Designing a nanobody against a Crp/Fnr family transcriptional regulator

The target was a Crp/Fnr family transcriptional regulator from Bacteroidota, and the sequence used may represent just one domain of it. The site was centered on a β-strand, with neighboring acidic loops and the target's C-terminal end nearby. The binder was a nanobody of 120 residues, numbered here sequentially rather than by an antibody scheme. All structures and all gains or losses in binding were predicted by computation, and none was checked by experiment.

Target sequence: MNTSEFLKQMNSYYPLSEETISAIMAICSEEHYQKNELLLESGSMARYYYFIQSGLIGYYTTDEEGSSIYKIFFEEHSFVASTSAIIKNEPSDFNIIALEDCSVIKYPVKAFRELLEKYHDLALFHIRYLEKTGW

Starting nanobody: EVQLVESGGGLVQAGGSLRLSCAASGFTVSKYNMYWYRQAPGKEREWVAAITKSGRTNYADSVKGRFTISRDNSKNTVYLQMNSLKPEDTAVYYCNVKIYSRSGDLRSYWGQGTQVTVSS

Here is the predicted structure of the unmutated complex.
């Protein structure tokens, strides 16, 4: 798992110690999604954060006829998640879909929250991330 | 201030072509993902096409192979080339950009739209 861009982007929000980096890497996994595969289905609880290593990911909703009403696209080296659903502990209002074959780094919300309680620099990273993304 | 102005709509016979333009001001189109949507009478607005910052394009299944999104960075303008038009393509077409504010809110900016009518 190549993590250099993931760590670069994390450090761009707030510098992380080697200890914090080791802890984060211990909860991360590499996942692959085929084009048109859902990372998150609308109405489901959001359990993961994602980081795009390669490919294109989008958010969308659908109308009753199945047409996409809303789409936002994210390119490589973006963090993606249903952050509002995570923070509010509510089902997601939208789908997250792979628009190409994708490689992502994936980490569980629950495990990440446990690390936020232990590592002050990680907590500062998370605050700055949320401020930039408008959760 | 962010503004989007669509033009190029009109009446066209089925099988014909139109090129829509979206002139942008208040931001640089090459720095953002740009989108086309459409809204047919009595229907909700639906996504049609997108061009990313890097120039990747993506299309709704209903228009793949017939529509092409592009941009001209020197004119700060996005285009939608629509070929092999069908009556079901009849709609008001909107240009859109989504920009995070300094407070972090994702804000959606829309143009006034341009009417496309495809007669059989």
């Amino acid at each position: 798992m190549n993590t250099s861009e993931f760590l670069k982007q994390m450090n761009s929000y707030y510098p992380l110690s080697e200890e914090t980096i080791s802890a984060i890497m211990a909860i991360c996994s590499e996942e692959h999604y085929q084009k048109n595969e859902l990372l998150l289905e609308s109405g489901s609880m959001a359990r993961y954060y994602y980081f795009i290593q390669s490919g294109l990911i989008g958010y969308y909703t659908t109308d009753e006829e199945g047409s996409s009403i809303y789409k936002i696209f994210f390119e490589e080296h973006s963090f993606v998640a249903s952050t509002s659903a995570i923070i509010k502990n509510e089902p997601s209002d939208f789908n997250i879909i792979a628009l190409e074959d994708c490689s992502v780094i994936k980490y569980p919300v629950k495990a990440f929250r446990e690390l936020l309680e232990k590592y002050h620099d990680l907590a500062l990273f998370h605050i700055r991330y949320l401020e930039k993304t408008g959760w | 201030e962010v503004q989007l102005v669509e033009s190029g709509g009109g009446l066209v016979q089925a099988g014909g072509s139109l090129r829509l333009s979206c002139a942008a001001s208040g931001f640089t189109v090459s720095k953002y993902n740009m989108y086309w949507y459409r809204q047919a009478p009595g229907k909700e607005r639906e996504w049609v096409a997108a061009i990313t910052k890097s120039g990747r394009t993506n299309y709704a299944d209903s228009v793949k192979g017939r529509f092409t999104i592009s941009r001209d960075n020197s004119k700060n303008t996005v285009y939608l080339q629509m070929n092999s038009l069908k009556p079901e393509d009849t709609a008001v077409y909107y240009c859109n950009v989504k920009i995070y504010s300094r407070s972090g809110d994702l804000r959606s900016y829309w143009g006034q739209g341009t009417q496309v009518t495809v007669s059989s």

In the starting model, nanobody residues N33, Y35, Y37 and K98 hydrogen-bonded to the backbone of the target strand at K71 and F73, while Y35, W47, A50 and N58 surrounded the ring of target F73. CDR2 faced target E75, E76 and E100, and CDR3 reached target T133 and G134. Each trial made one or more replacements in the current lead, the best design up to that point.

Trial 1. R56→K in CDR2, with K98→Y and Y100→T in CDR3, was disfavored by the calculation. No reliable complex was obtained, so only the old contacts could be examined. R56 had formed salt bridges with target E75, E76 and E100, K98 had bonded to the backbone of target K71 and lain against Y70 and I72, and Y100 had rested on target T133. Lysine keeps arginine's charge but lacks its broad hydrogen-bonding group, and the other replacements altered both size and chemistry. Any of them could have been responsible, and the starting design remained the current lead.

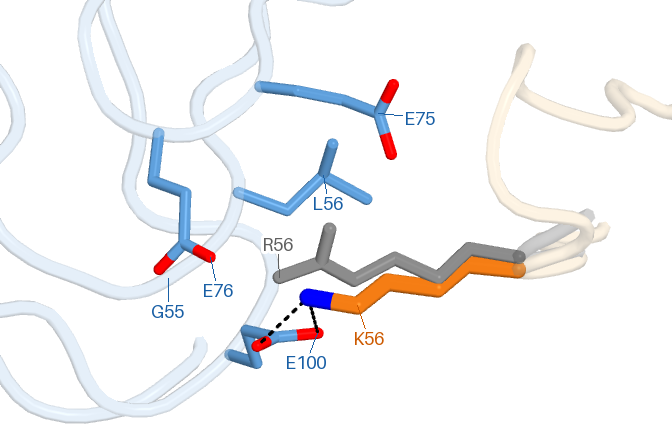
R56→K near target G55, L56, E75, E76 and E100, with the old side chain in gray, the new one in orange and target residues in blue. Only one of the repeated predictions is pictured each time, with dashes for its possible hydrogen bonds; the text goes by what most predictions agree on, which may be fewer bonds.

Trial 2. The CDR3 replacements Y100→R, L106→F and Y109→W were together predicted to bind better. R100 leaned on target T133 as the tyrosine had. F106 kept the leucine's contact with target I72 and also reached F74, plausibly because its larger ring covered more of this hydrophobic patch. Neither residue at position 109 touched the target consistently, while framework W47 gained a contact with target S68. The improvement could not be assigned to any one replacement, and all three passed into the current lead.

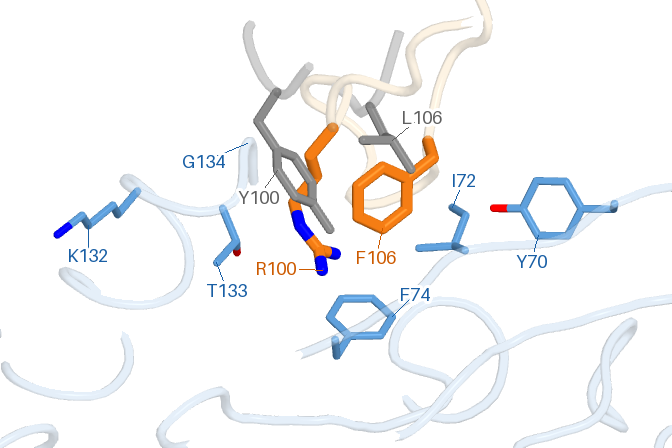
Y100→R and L106→F beside target Y70, I72, F74, K132, T133 and G134.

Trial 3. I99→N in CDR3 was strongly favored by the calculation. The isoleucine had made no lasting contact with the target, whereas the asparagine lay against target G134 and W135. Nanobody V2, F27 and Y32 also closed around W135, and R100 gave up its contact with T133. Exchanging a branched hydrophobic residue for a compact polar one may have made room for the target's terminal tryptophan to settle among these nonpolar and aromatic side chains. Much of the new packing thus came from residues that had not been changed. N99 was carried forward.

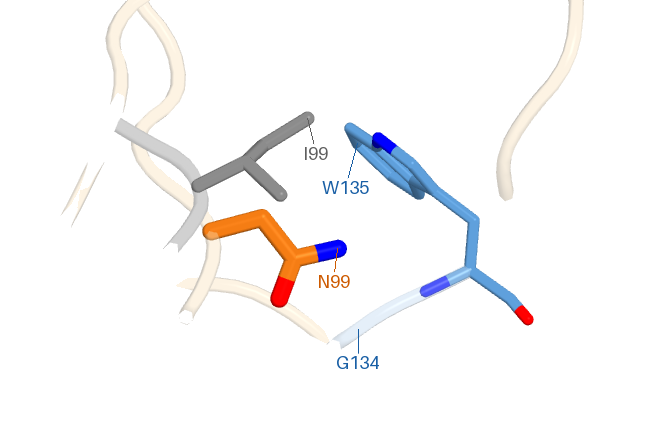
I99→N with target G134 and W135.

Trial 4. S103→Y in CDR3 was predicted to be helpful. The serine had shared a backbone hydrogen bond with target L130. Tyrosine preserved that bond and extended its ring to target I87, on a helix, while neighboring R102 gained a contact with target E131. The ring probably covered a nonpolar surface that serine was too short to reach. This variant became the current lead.

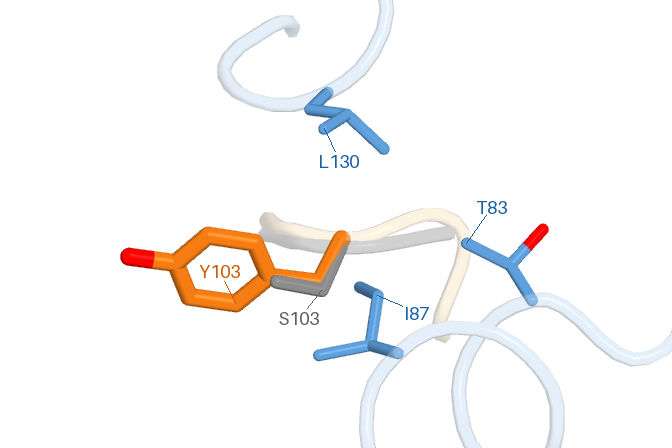
S103→Y near target T83, I87 and L130.

Trial 5. R100→F in CDR3 made the nanobody much less likely to bind, by the model. In the current lead, R100 lay along target Y129 and K132, hydrogen-bonded to the backbone of both, and paired its own backbone with that of G134. The variant could not be placed on the target with confidence. A phenyl ring has no donors for backbone carbonyls, so the loss suggested that this position needed arginine's polar tip as well as its bulk. R100 was retained.

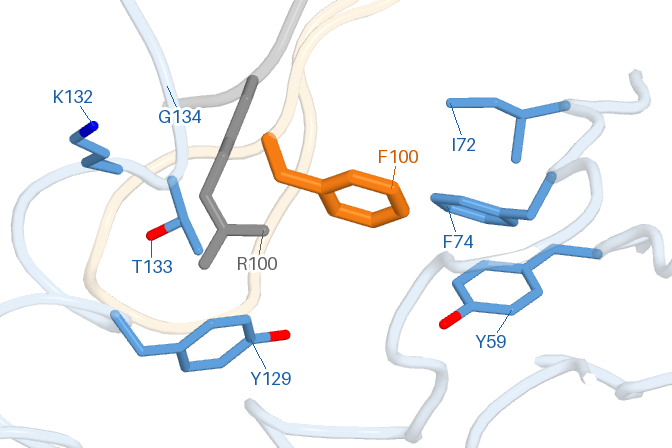
R100→F among target Y59, I72, F74, Y129, K132, T133 and G134.

Trial 6. With S54→N in CDR2, the design was predicted to bind much worse. Serine had hydrogen-bonded to target E75 through both its backbone and its side chain. Asparagine did the same and added some packing against E75, so the contacts did not explain the result. The larger amide may have fitted the CDR2 turn poorly, and the current lead kept its serine.

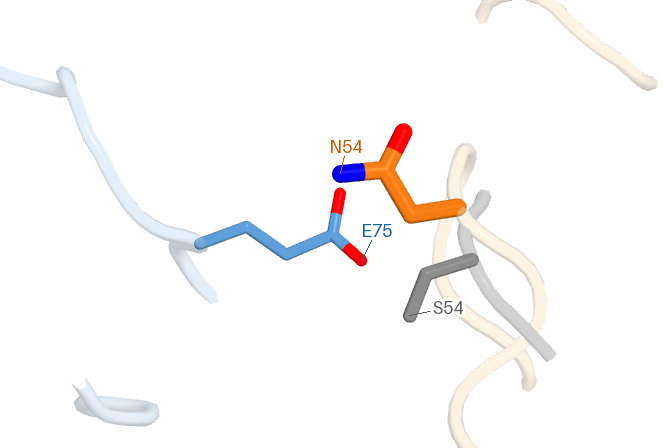
S54→N next to target E75.

Trial 7. S54→E, at the same CDR2 position, was heavily disfavored by the calculation. No dependable binding arrangement emerged. Glutamate would have put a negative charge where the serine hydroxyl had bonded to target E75, making repulsion a likely contributor. Since neutral asparagine had also fared badly, size probably mattered as well as charge. The replacement was dropped.

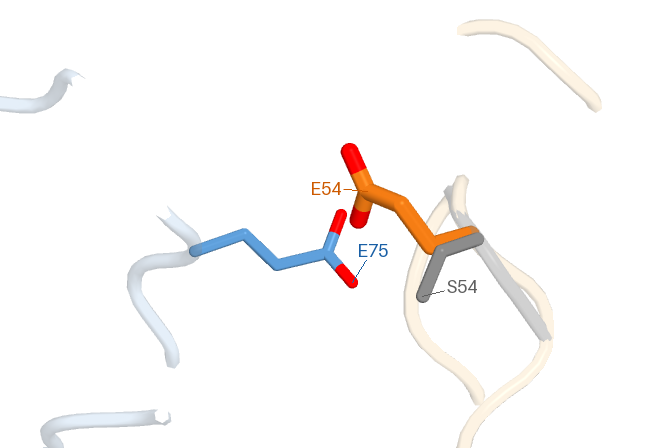
S54→E beside target E75, with the variant laid onto the earlier design's pose.

Trial 8. R56→N in CDR2, combined with R100→W and Y103→G in CDR3, was predicted to be very harmful. The modelled nanobody adopted a different pose. N56 hydrogen-bonded to target E41 instead of pairing with E75, E76 and E100, W100 lay against target T61 and F94 instead of the C-terminal segment, and G103 had no consistent partner. Removing both positive charges and the ring at once apparently left too little to hold the original arrangement. The current lead was unchanged.

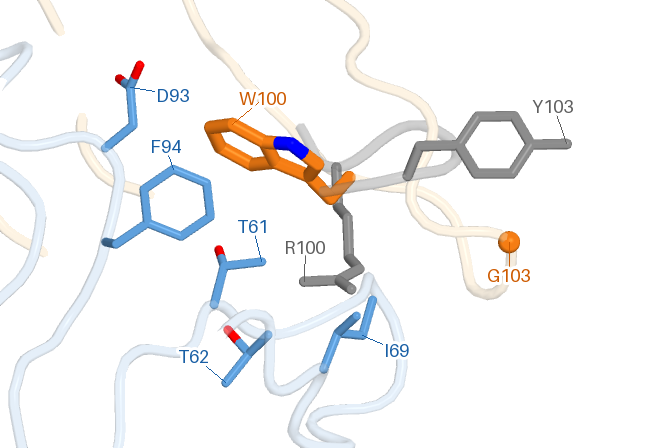
R100→W and Y103→G near target T61, T62, I69, D93 and F94, with the old binder laid onto the new pose.

Trial 9. On its own, Y103→G in CDR3 left the design far less likely to bind, by the model. The backbone hydrogen bond to target L130 survived, but the contact with target I87 disappeared. Serine, tyrosine and glycine had all made that bond, so the advantage of tyrosine most likely lay in its side chain. Glycine may also have loosened the loop. Y103 stayed.

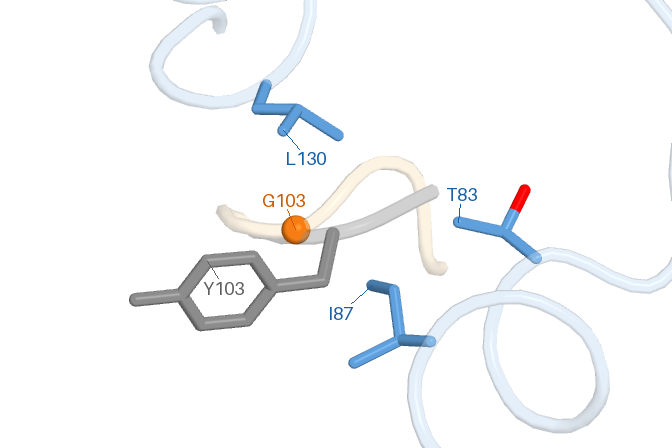
Y103→G beside target T83, I87 and L130.

Trial 10. The calculation strongly disfavored R56→Q in CDR2 together with R100→W and S101→Q in CDR3. It yielded no trustworthy complex. Neutral glutamine could not reproduce the salt bridges from R56 to the target's glutamates, and rigid tryptophan was a poor imitation of the arginine that had bonded to the backbone of target Y129 and K132. S101 had only grazed target K132 and T133. The arginines were the likelier losses, although the effects were not separated, and none of these replacements was kept.

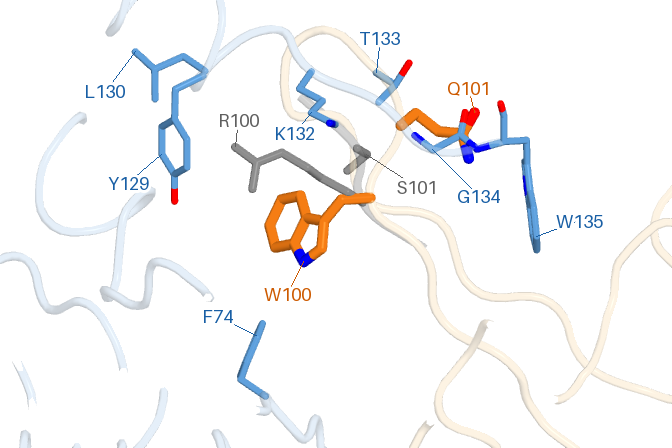
R100→W and S101→Q near target F74, Y129, L130 and K132 through W135, with the variant laid onto the earlier design's pose.

Trial 11. T52→V in CDR2, with R102→K and Y103→F in CDR3, was predicted to be harmless but brought no gain. Valine lost the threonine's hydrogen bond to target E75, stayed against F73 and E75, and reached target L56. Nanobody R56 let go of that leucine, while K53 gained a backbone hydrogen bond to E75. K102 merely brushed target L130 through T133, where arginine had rested on E131. F103 kept the tyrosine's contacts with target I87 and L130, suggesting that the ring mattered more than its hydroxyl. Small gains and losses may have cancelled, and the current lead stood.

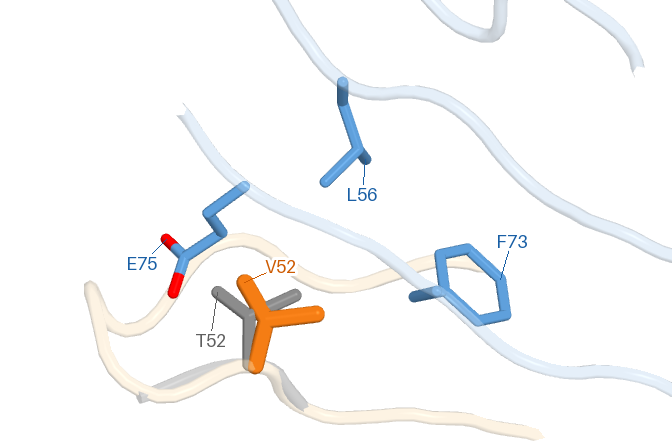
T52→V with target L56, F73 and E75.

Trial 12. V97→Y, at the base of CDR3, was predicted to bind far worse. Valine had touched target W135, but tyrosine made no stable contact with the target. V2, F27 and Y32 all lost W135 too, and R100 returned to target T133. This largely undid the rearrangement of trial 3, probably because the bulky ring took up space that the tryptophan needed. V97 was retained.

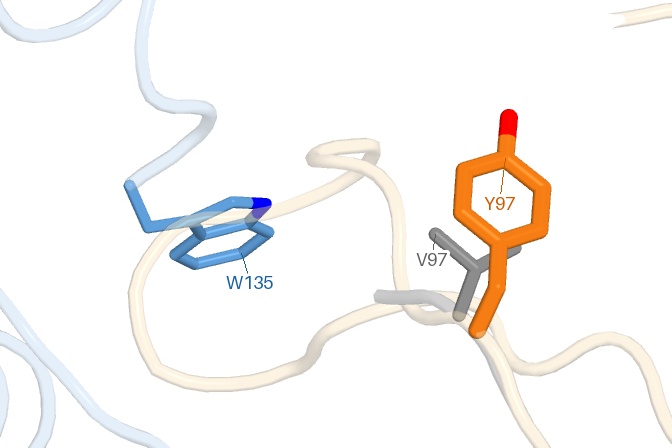
V97→Y and target W135.

Trial 13. K98→N in CDR3 was predicted to be markedly harmful. Asparagine still touched target I72 but lost the lysine's hydrogen bond to the backbone of target K71, presumably for lack of reach. Although framework Y37 gained a contact with target Y70, R100 lost its hydrogen bonds to target Y129 and K132 and its packing against K132. The lysine therefore seemed to help position the rest of CDR3, and it remained in the current lead.

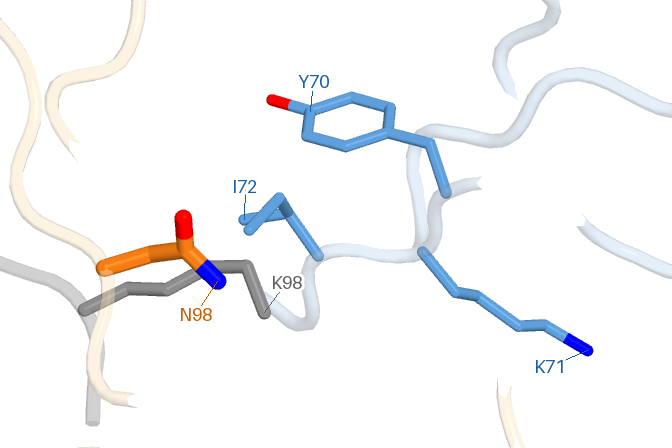
K98→N near target Y70, K71 and I72.

Trial 14. Y32→K and Y35→K in CDR1, along with K98→P in CDR3, made binding much less likely, by the model. No convincing pose was found. Y32 had lain against target W135, Y35 had covered target I72 and F73 while bonding to the F73 backbone, and K98 had bonded to the K71 backbone. Lysines were poor substitutes for rings on these nonpolar surfaces, and proline could neither donate a hydrogen bond nor easily fit a strand. The individual effects were unresolved, and the variant was set aside.

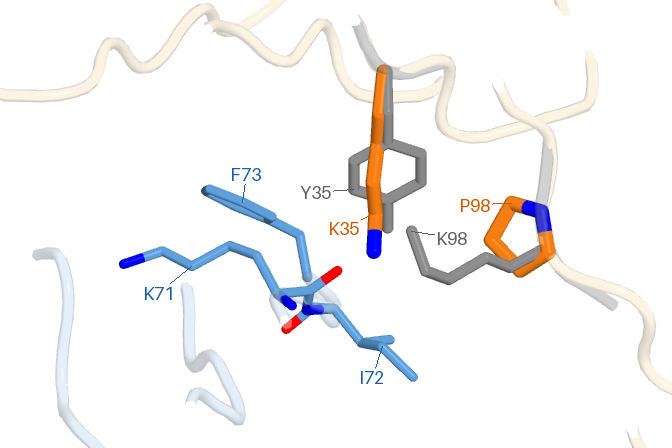
Y35→K and K98→P beside target K71, I72 and F73, with the variant laid onto the earlier design's pose.

Trial 15. S101→G in CDR3 was predicted to bind about as well as the current lead. Both residues made only glancing contact with target K132 and T133. Nanobody Y103 gained packing against target L130, while R100 lost its packing against K132. The serine side chain appeared to contribute little, but removing it offered no advantage, so S101 stayed.

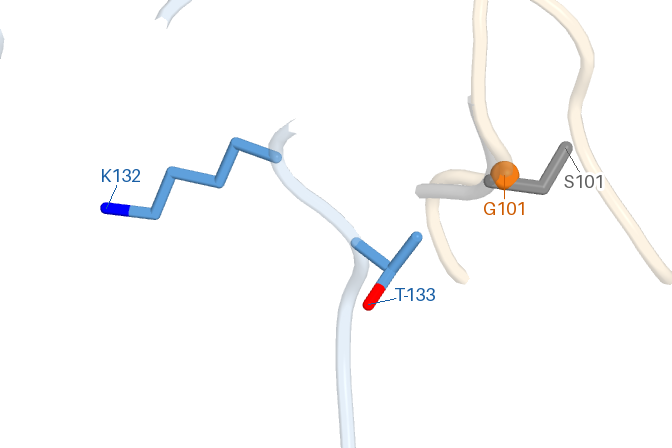
S101→G with target K132 and T133.

Trial 16. S54→R in CDR2, with R100→M and Y103→S in CDR3, was sharply disfavored by the calculation. R54 stayed in touch with target E75 and bonded to the E76 backbone, but R56 lost its salt bridge to E75 and Y35 lost its packing on target F73. M100 left the C-terminal segment for target T83, and S103 only skimmed target S84 and I87. New contacts formed from K98, G104 and D105 to target Y70, S84 and K88, respectively, but evidently did not compensate. Each of the three positions had already proved sensitive, so no one replacement could be blamed, and the current lead was kept.

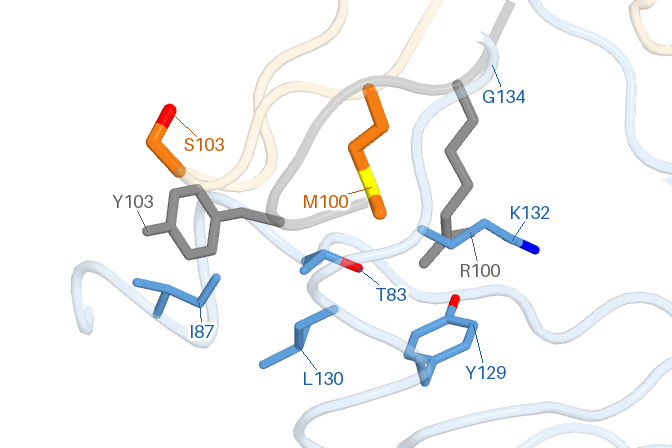
R100→M and Y103→S near target T83, I87, Y129, L130, K132 and G134.

Trial 17. Y32→H in CDR1 was predicted to be neutral. Histidine lay against target W135 just as tyrosine had, suggesting that a smaller flat ring could serve here. With no gain predicted, Y32 was retained.

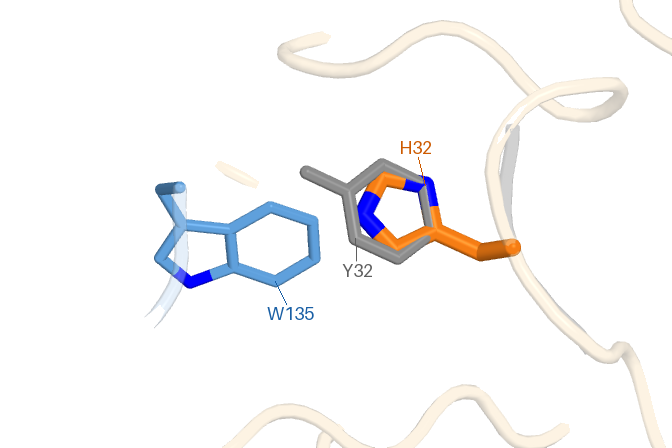
Y32→H beside target W135.

The best design overall was the one reached in trial 4, carrying I99→N, Y100→R, S103→Y, L106→F and Y109→W, all in CDR3. It was predicted to bind far better than the starting nanobody, and its interface was modelled with confidence. In that model, W109 also lay against target W135.

Final nanobody: EVQLVESGGGLVQAGGSLRLSCAASGFTVSKYNMYWYRQAPGKEREWVAAITKSGRTNYADSVKGRFTISRDNSKNTVYLQMNSLKPEDTAVYYCNVKNRSRYGDFRSWWGQGTQVTVSS

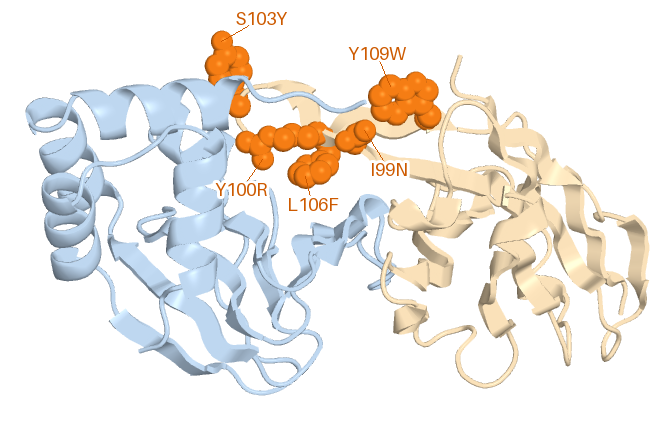
The whole final complex, with the target in pale blue, the nanobody in pale orange and the side chains that differ from the start as orange spheres.

Taken together, the predictions favored a binder that gripped the target's exposed strand while enclosing its C-terminal end. Along the strand, nanobody N33, Y35, Y37 and a long lysine at position 98 supplied hydrogen bonds to the backbone, and Y35, W47 and F106 laid aromatic rings against target I72, F73 and F74. At the acidic patch, the best models had a small serine at 54 and an arginine at 56, although that arginine was never replaced alone. Around target W135, they favored compact residues at 97 and 99, valine and asparagine, within a rim formed by V2, F27, W109 and a ring at 32. Arginine at 100 held the backbone of target Y129 and K132, and an aromatic residue at 103 covered target I87.

The predictions argued against larger or acidic residues at 54, bulk at 97, a shorter side chain at 98, a hydrophobic substitute at 100 and loss of the ring at 103. Positions 32, 52, 101 and 102 appeared to tolerate modest replacements, though none of those tried improved the predicted binding.